# An antibody Fv against the mixed surface of Cpp29

The site on Cpp29, a Campylobacter protein, poses a problem of mixed chemistry. Aromatic and aliphatic side chains lie among basic residues, amides and an acidic loop, so a binder has to cover the greasy parts without burying polar groups unpaired.

Target sequence: MLGTRFELDEEKILRENEYDLEDIYAKIEELATKRAGLTKVSKNHYEFRGEKNAQAHLGILVFNCLKHCDWFAKNVKTWEWLGDSNDENYVGDLIALFKKDKENVIWQ

Starting antibody Fv: VH: EVQLLESGGGLVQPGGSLRLSCAASGFTLSIAPVSWVRQAPGKGLEWVSTIISPLGSSYDAESVKGRFTISRDNSKNTLYLQMNSLRAEDTAVYYCAKDPGFDTSRDNDDDDVPWGQGTLVTVSS VL: QSALTQPRSVSGSPGQSVTISCTGTRSDFGYAYFVSWYQQHPGKAPKVIIYDVDRRNSGVPDRFSGSKSGNTASLTISGLQAEDEADYYCSALTSDGVLFGGGTKVTVL

In silico complex, binder last:
């Protein structure tokens, strides 16, 4: 199954008090489930999966939604693309990927 | 300047092969979902194939599965479509597109990439 | 899998409004977040005018607007002008891949 998982810097979020932590989790869940059509499958609130045709849905969440959210980019510690049609155990580092684009100010 | 430029179309007999190219400039292909979309003469738009994952895996419309292979060469910033076992119904103008129909970026005036003019594939005996 | 349903044609006089419907047949399409509209003039490539149901693409006049209710999305062109005469396509992401509507020809009388 394809998916994504992330870890937020909760200590930073709480310390800086710019955003409510539960509001951030609620917004991510809204984007992942209602907008991208993925399913929350997580022991820790931060893993979302899809099955058939999930590549497109996952791409929407990753490239069209969260990649462009500065409140996510400045507070995420790890962010991974999980699985591939040729390697179900694939794990891709999305933060490293987006930092390669020097033109993208949000991830610099 | 941001653009996509398709090439490689032509006349081919049924059962033949062609390889289409789509050169991207002004943005990096490997960090965005990219697709081929085709339009038969006088007909509507039809999705063909998409690369969306960071590893470069693809998914295909059922009508082309097993016959067409989408690929990406990141060093040349170029998308390809290898078309094999061509049929008359594959006759169309082929466009490459970033995020076909699903650009949901909220901040993205500069990430809008116009479709190119396409490349015509004609499959005829 | 079924295509999205659009009327074959609509027409209006300059200054009037026209509305194009786009109806999906499956409730799992998530149409609130995935519907886009393309404009295509004869001999030209399609271009995105509306994305994410109701967001205008850069450079698109505000007389173009999108909306969605249930399984039907709509494109409205108010203050119709001669250059709006074109083919219009909706698209949506589905569990079976990307679907396009059959296209609607807008004629300016």
């Amino acid at each position: 199954m394809l998916g994504t998982r992330f870890e937020l810097d909760e200590e930073k979020i709480l310390r800086e008090n710019e955003y409510d932590l539960e509001d951030i989790y609620a917004k991510i869940e809204e984007l992942a489930t209602k907008r991208a059509g993925l399913t929350k499958v997580s022991k820790n609130h931060y893993e979302f999966r899809g099955e058939k045709n999930a590549q497109a849905h996952l791409g929407i969440l990753v490239f069209n939604c969260l990649k462009h959210c500065d409140w996510f980019a400045k507070n995420v510690k790890t962010w991974e693309w999980l699985g591939d049609s040729n390697d179900e155990n694939y794990v891709g580092d999305l933060i490293a990927l987006f930092k390669k684009d020097k033109e993208n100010v949000i991830w610099q | 300047e941001v653009q996509l430029l398709e090439s490689g179309g032509g006349l081919v007999q049924p059962g033949g092969s062609l390889r289409l190219s789509c050169a991207a400039s002004g943005f990096t292909l490997s960090i965005a979902p990219v697709s081929w979309v085709r339009q038969a003469p006088g007909k509507g738009l039809e999705w063909v194939s998409t690369i969306i994952s960071p590893l470069g895996s693809s998914y295909d419309a059922e009508s082309v599965k097993g016959r067409f292979t989408i690929s990406r060469d990141n060093s040349k910033n170029t998308l390809y479509l290898q078309m094999n076992s061509l049929r008359a119904e594959d006759t169309a103008v082929y466009y490459c597109a970033k995020d076909p129909g699903f650009d949901t970026s909220r901040d993205n005036d500069d990430d809008d990439v116009p479709w190119g003019q396409g490349t015509l594939v004609t499959v005829s005996s | 899998q079924s295509a999205l349903t659009q009327p074959r044609s609509v027409s209006g006089s300059p200054g009037q409004s026209v509305t194009i419907s786009c109806t999906g047949t499956r409730s799992d399409f998530g149409y609130a977040y995935f519907v886009s509209w393309y404009q295509q003039h004869p001999g030209k490539a399609p271009k995105v005018i509306i994305y994410d149901v109701d967001r205008r693409n850069s450079g698109v006049p505000d007389r173009f607007s999108g909306s969605k209710s249930g399984n039907t999305a709509s494109l409205t062109i108010s203050g119709l002008q001669a250059e709006d005469e074109a083919d219009y396509y909706c698209s949506a992401l589905t569990s079976d891949g990307v679907l396009f509507g059959g296209g609607t020809k807008v004629t300016v009388l």

Structures and outcomes here are all computed, with the effect of each change inferred from a predicted complex and never measured. Binder residues carry H: or L: for heavy or light chain, numbered sequentially along each chain, and unprefixed residues belong to the target. Each candidate is built on the incumbent, the best design so far, and compared with it.

## The light-chain rim and the aromatic patch

Carrying L:tyrosine 31 to arginine, the binder is predicted to attach about as firmly as before. This CDR-L1 tyrosine has no steady partner, and the arginine only grazes Lys34, so there seems little to lose or gain. The starting design remains the incumbent.

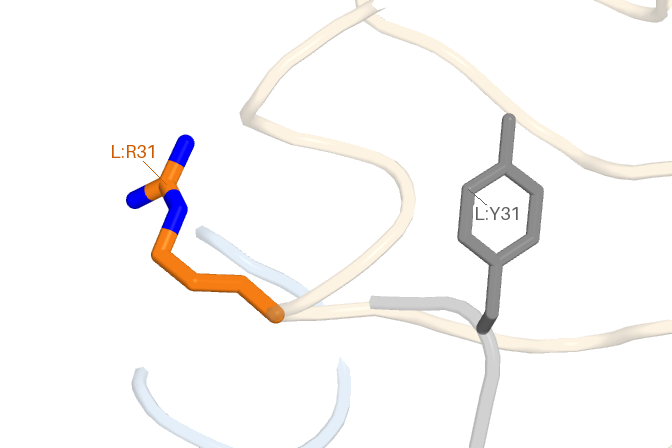
L:tyrosine 31 to arginine, with the old binder laid onto the new pose and no target residue near enough to draw; close-ups show old side chains gray, new ones orange and target residues blue. Here and below, any dashes link polar atoms that lie close in one sampled model; the discussion ignores those that don't recur across predictions.

The form with H:proline 33 to arginine and H:proline 54 to lysine is predicted to grip far less tightly. H:Pro33 in CDR-H1 rests on Phe63, and H:Pro54 in CDR-H2 on Trp81 and Leu97. The candidate cannot be placed with confidence, so its contacts are unknown, but long cations are plausibly poor substitutes for compact rings on a hydrophobic surface.

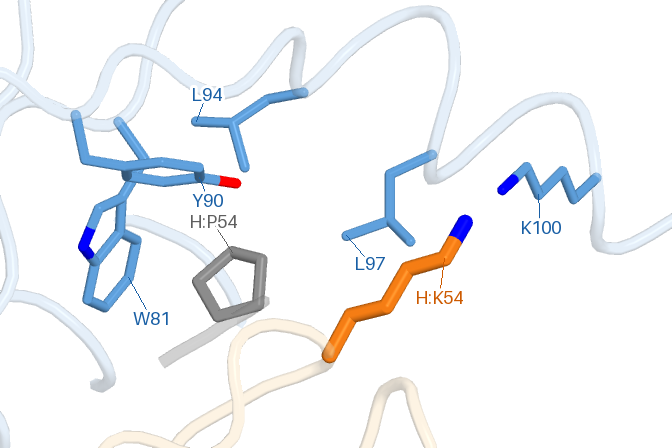
H:proline 54 to lysine, laid onto the earlier pose, beside Trp81, Tyr90, Leu94 and Leu97.

Relative to the incumbent, H:arginine 106 to serine with L:phenylalanine 34 to glutamate makes the predicted interaction stronger. Neither residue at H:106 touches the target steadily. In CDR-L1, L:Phe34 lay against Arg35 and Ile60; the glutamate keeps the Ile60 contact, forms a salt bridge with Arg35 and hydrogen-bonds to Asn64. That complementarity is the visible explanation, though the changes are not separated. Both are carried forward.

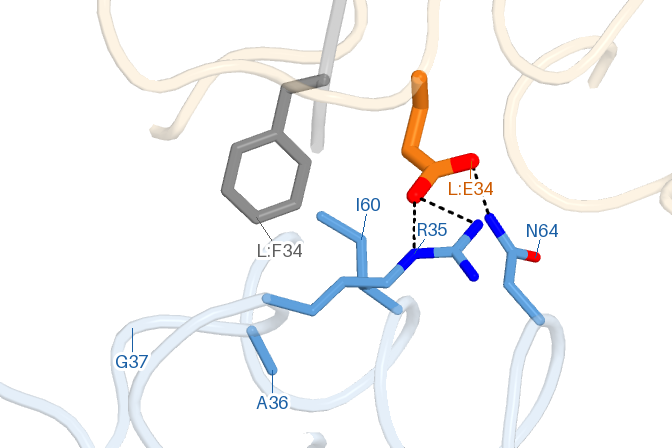
L:phenylalanine 34 to glutamate, with Arg35, Ile60 and Asn64.

## The Asp84 loop and the central helix

Incorporating H:serine 57 to leucine is expected to reduce affinity. This CDR-H2 serine hydrogen-bonds to Asp84 through both side chain and backbone, whereas the leucine leans on Gln55 and Trp81. Nonpolar contact apparently does not repay leaving the carboxylate without this partner.

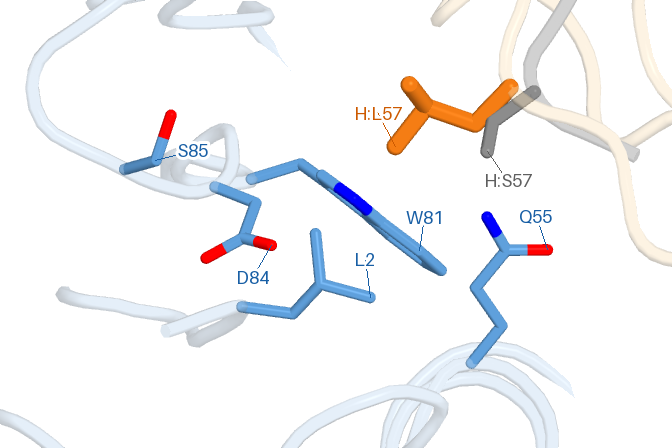
H:serine 57 to leucine, with Gln55, Trp81, Asp84 and Ser85.

For H:glycine 101 to valine with L:leucine 93 to isoleucine, the prediction is better binding. H:101 in CDR-H3 keeps its backbone hydrogen bond to Asn64, while L:93 in CDR-L3 stays on Ile60 but leaves Ala56. Nearby, H:Phe102 gains contact with Ile60, and H:Tyr59 and the L:Thr94 backbone gain hydrogen bonds to Asn53. The branched side chains may steady their loops, but neither can be credited alone. This becomes the incumbent.

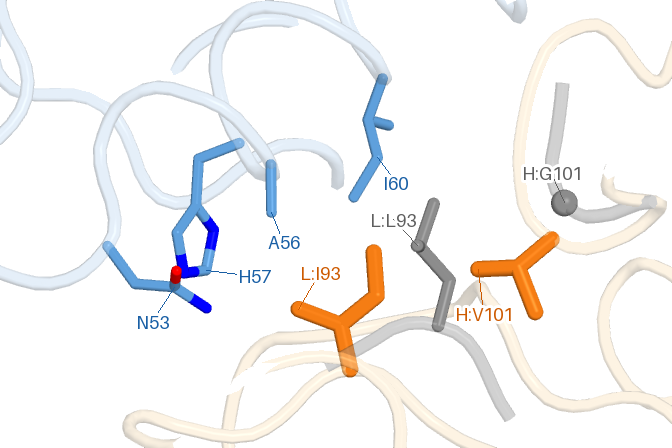
L:leucine 93 to isoleucine and H:glycine 101 to valine, with Asn53, Ala56, His57 and Ile60.

Next come H:serine 53 to valine and L:tyrosine 31 to arginine, and the computed verdict is a loss. Valine preserves the CDR-H2 serine's contact with Trp81 but cannot supply its hydrogen bond to Asp84. The arginine again only brushes Lys34. Since it was neutral on the earlier background, suspicion falls on the missing hydroxyl.

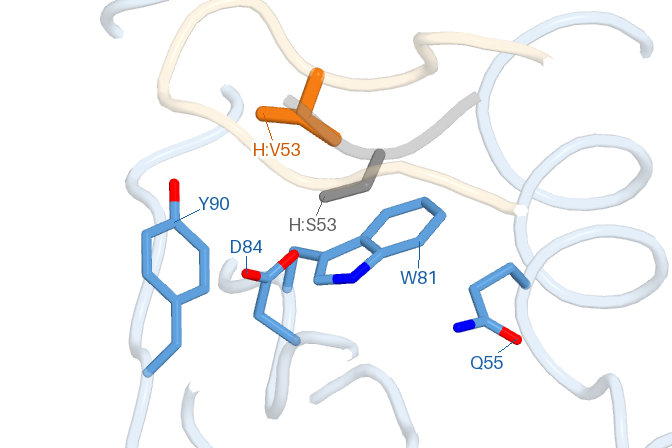
H:serine 53 to valine, with Gln55, Trp81, Asp84 and Tyr90.

With H:aspartate 110 to leucine, the binder is predicted to attach less firmly. This CDR-H3 aspartate pairs with Lys67, although it also lies near the like charge of Asp101. Leucine finds no steady contact, and CDR-H2 loses hydrogen bonds to Asp84, Ser85 and Asn53. The salt bridge seems worth more than relief from the repulsion.

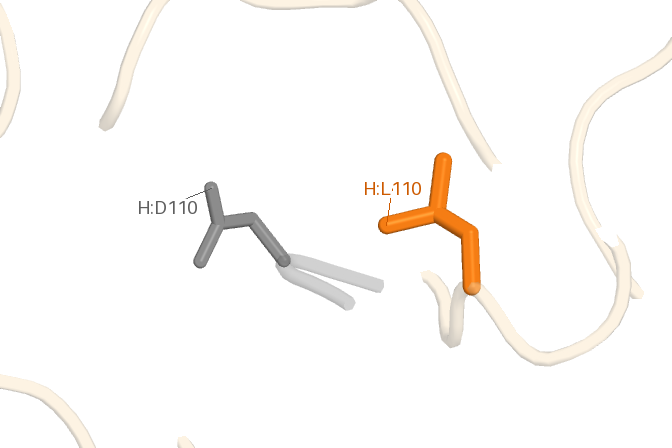
H:aspartate 110 to leucine, with the old binder laid onto the new pose and no target residue close enough to draw.

The candidate with H:serine 53 to glutamate and H:leucine 55 to valine has a weaker modelled grip. Glutamate gives up Trp81 and the hydrogen bond to Asp84, lying against Leu97 instead. The shorter valine still reaches Asp84 but loses Tyr90. An acid replacing an aspartate's hydrogen-bond donor and a thinner cover over Tyr90 could each contribute.

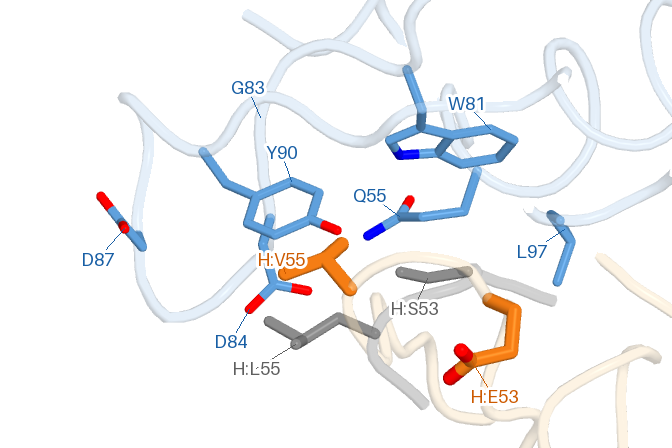
H:serine 53 to glutamate and H:leucine 55 to valine, with Trp81, Asp84, Tyr90 and Leu97.

## Phe63, Leu97 and the Asn53 edge

Against the incumbent, H:proline 33 to threonine with L:serine 95 to asparagine weakens the predicted interaction. Threonine fails to maintain the proline's contact with Phe63. In CDR-L3, L:95 stays peripheral, skimming Asn53 and His57 where it had skimmed Lys52 and Asn53. The hydrogen bonds from H:Tyr59 and L:Thr94 to Asn53 also disappear, and this candidate alone cannot apportion the loss.

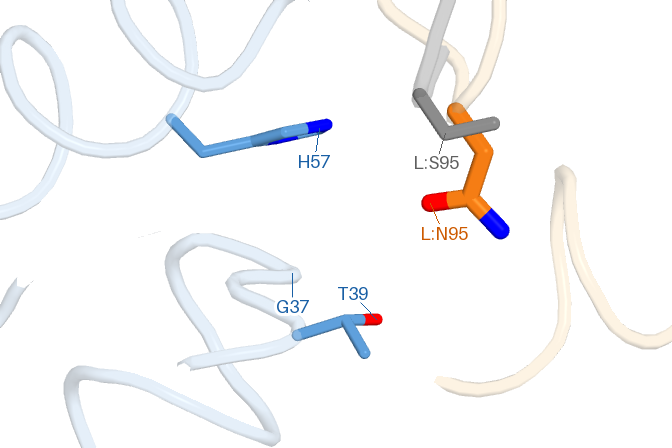
L:serine 95 to asparagine, with the old binder laid onto the new pose, near Gly37, Thr39 and His57.

Introducing H:isoleucine 31 to leucine and H:proline 54 to tryptophan is expected to reduce affinity sharply. In CDR-H1, H:31 loses Leu97 and its backbone hydrogen bond to Lys67, now touching Lys100 and Asp101. The tryptophan lies on Leu94 and Leu97 rather than Trp81 and Leu97. The whole pose shifts and H:Ser53 lets go of Trp81 and Asp84, suggesting that the indole may be too large, although the leucine could share responsibility.

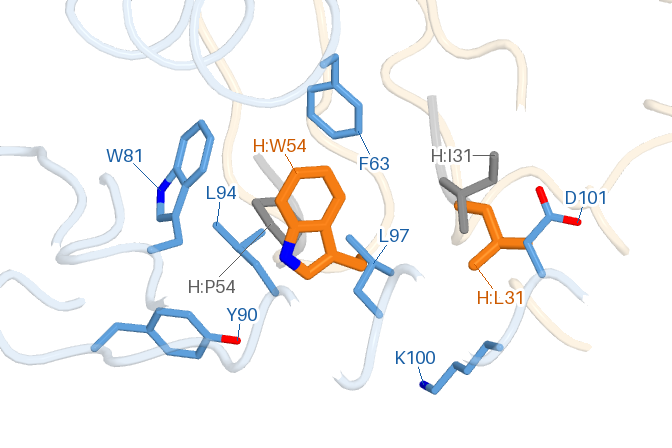
H:proline 54 to tryptophan and H:isoleucine 31 to leucine, with Trp81, Leu94, Leu97, Lys100 and Asp101.

For L:serine 95 to asparagine on its own, the model points to better binding, and the change is kept. The amide only brushes Lys52, Asn53 and His57. Elsewhere L:Tyr31 settles on His57 and H:Ile52 on Phe63, while H:Ile31 leaves Leu97 and H:Phe102 leaves Ile60, so the contacts offer no clear cause. The result does implicate the threonine at H:33 in the earlier paired loss.

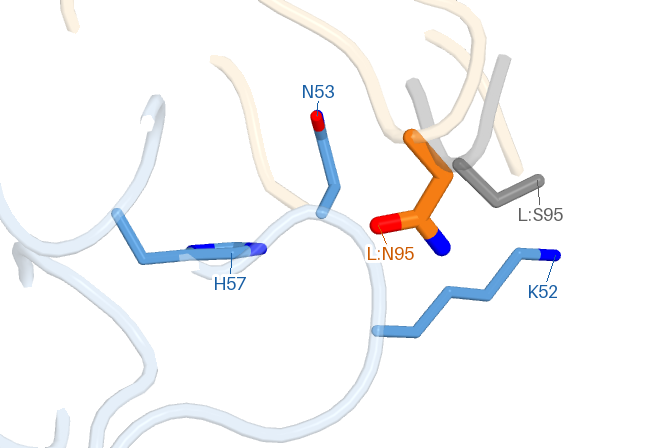
L:serine 95 to asparagine, with Lys52, Asn53 and His57.

H:valine 101 to threonine comes next, and the computed verdict is a large loss. The side chains are nearly the same shape, and the backbone hydrogen bond to Asn64 survives. Farther off, H:Tyr59 loses Asn53 and H:Ser57 loses Ser85. Local contacts do not explain so large an effect; perhaps a hydroxyl disturbs the internal packing of CDR-H3.

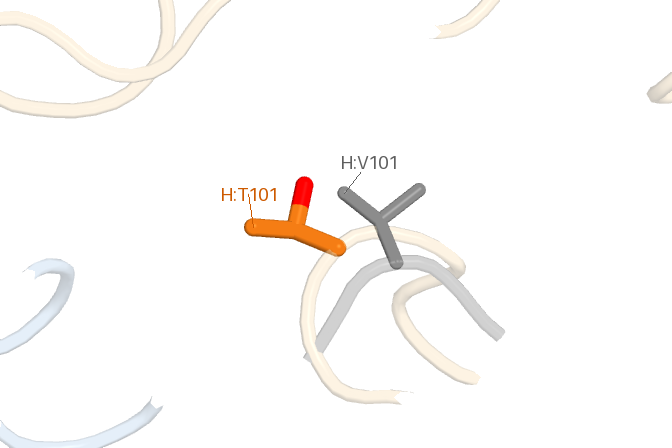
H:valine 101 to threonine, with no target residue close enough to draw.

Carrying L:valine 98 to asparagine, the binder is predicted to hold less firmly. This CDR-L3 valine has no steady target contact, and the asparagine merely grazes Asn53 and Ala56. Neighbouring residues actually gain contacts, so the interface does not account for the loss. Valine may support the loop from within.

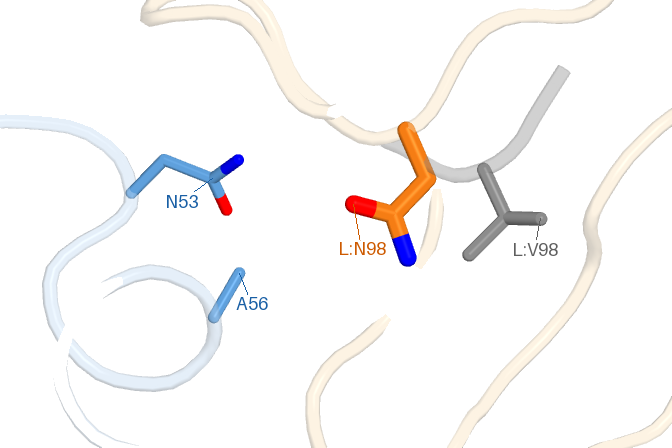
L:valine 98 to asparagine, with Asn53 and Ala56.

## CDR-H2 and the His68 margin

The form with H:isoleucine 52 to methionine and H:leucine 55 to glycine is predicted to grip less tightly. Methionine retains Gln55 and Phe63 and reaches Trp81 as well, but glycine scarcely meets Asp84 and Tyr90, which the leucine covered. Hydrogen bonds to Ser85 and Asn53 also go. Stripping the leucine side chain is a plausible cost, though it is not isolated.

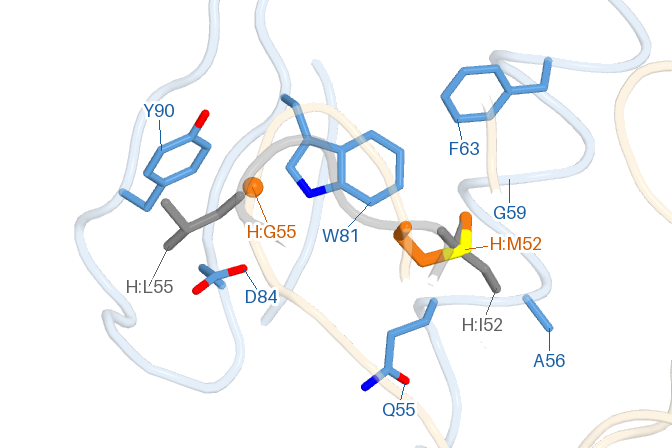
H:isoleucine 52 to methionine and H:leucine 55 to glycine, with Gln55, Phe63, Trp81, Asp84 and Tyr90.

Relative to the incumbent, H:serine 105 to glycine leaves the predicted interaction about the same. The CDR-H3 serine only just reaches His68, and glycine has no steady contact. L:Asn95 gains a hydrogen bond to His57 as L:Glu34 loses its own to Asn64. This margin appears to contribute little, and the incumbent stays.

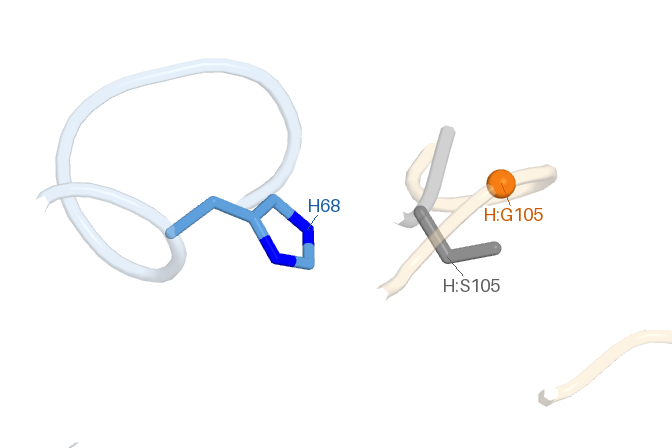
H:serine 105 to glycine, beside His68.

Incorporating H:proline 54 to valine and H:serine 57 to methionine is expected to cut affinity severely. The proline nestles against Trp81, Tyr90 and Leu97, and the serine hydrogen-bonds to Asp84 and Ser85. No reliable pose emerges for the candidate, which presumably suffers from losing the loop's rigid ring, its hydroxyl or both.

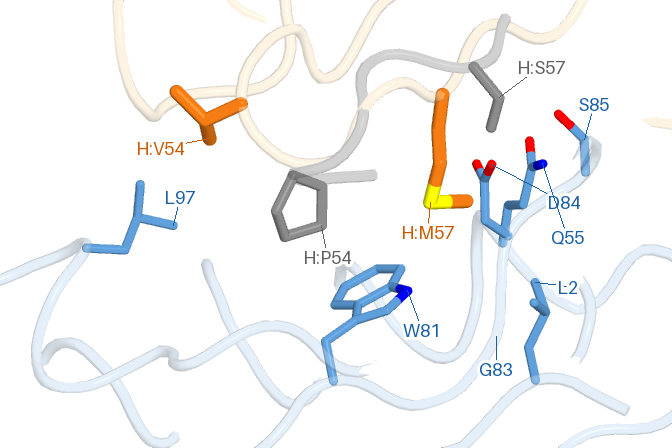
H:proline 54 to valine and H:serine 57 to methionine, with Trp81, Asp84, Ser85 and Leu97.

For H:serine 57 to methionine with L:valine 98 to asparagine, the forecast is much worse binding. Methionine trades the hydrogen bonds to Asp84 and Ser85 for contact with Leu2 and Trp81, while the asparagine hydrogen-bonds to Asn53. The pose shifts, and H:Ser53 and H:Leu55 both leave Asp84. The asparagine alone cost less, so methionine probably adds damage, as the leucine result at H:57 would suggest.

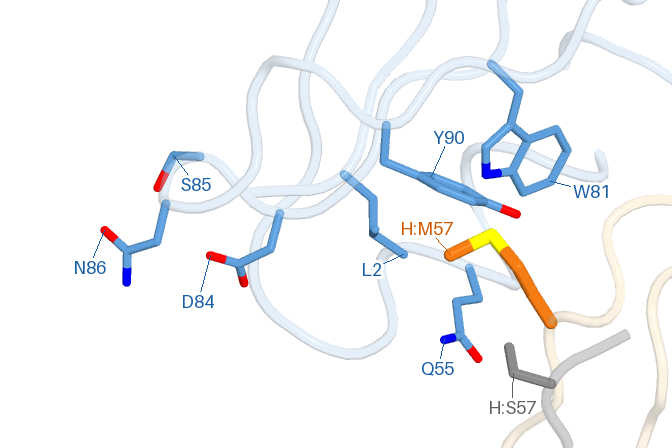
H:serine 57 to methionine, with Leu2, Trp81, Asp84 and Ser85.

## The whole interface

The best design combines H:glycine 101 to valine, H:arginine 106 to serine, L:phenylalanine 34 to glutamate, L:leucine 93 to isoleucine and L:serine 95 to asparagine. It is predicted to bind far better than the start, with a confidently modelled interface.

Final sequence: VH: EVQLLESGGGLVQPGGSLRLSCAASGFTLSIAPVSWVRQAPGKGLEWVSTIISPLGSSYDAESVKGRFTISRDNSKNTLYLQMNSLRAEDTAVYYCAKDPVFDTSSDNDDDDVPWGQGTLVTVSS VL: QSALTQPRSVSGSPGQSVTISCTGTRSDFGYAYEVSWYQQHPGKAPKVIIYDVDRRNSGVPDRFSGSKSGNTASLTISGLQAEDEADYYCSAITNDGVLFGGGTKVTVL

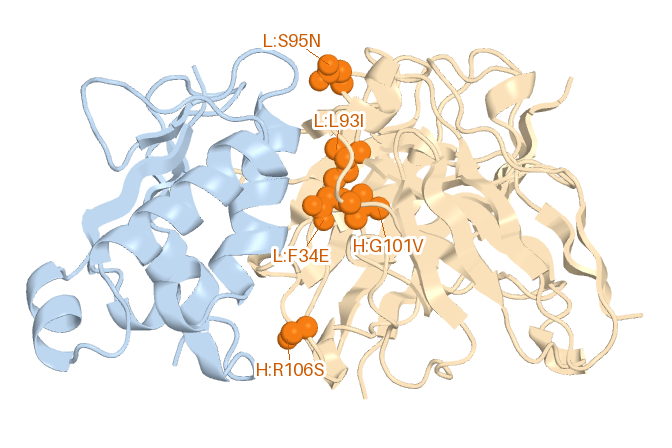
The whole final complex, with the target pale blue, the binder pale orange and side chains that differ from the start as orange spheres.

The predictions favor compact nonpolar residues over the hydrophobic patch: H:Pro33 on Phe63, H:Pro54 against Trp81, Tyr90 and Leu97, and H:Leu55 covering Tyr90. Beside them, the Asp84 loop suits small hydroxyl side chains at H:53 and H:57. Every candidate that replaces one of these residues fares worse, though most carry a second change.

Around the central helix, the favored arrangement has L:Ile93 on Ile60, H:Phe102 on Ala56 and Gly59, and acids facing the basic residues. L:Glu34 and L:Asp52 pair with Arg35, and H:Asp103 with Lys67, while H:Asp110 is also worth keeping. Asn53 takes hydrogen bonds from H:Tyr59 and the L:Thr94 backbone, with asparagine preferred to serine nearby at L:95.

The predictions argue against bulk or charge in place of the prolines, greasy replacements for the serines at Asp84, and polar substitutes for H:Val101 or L:Val98, whose side chains appear to matter even without steady target contact.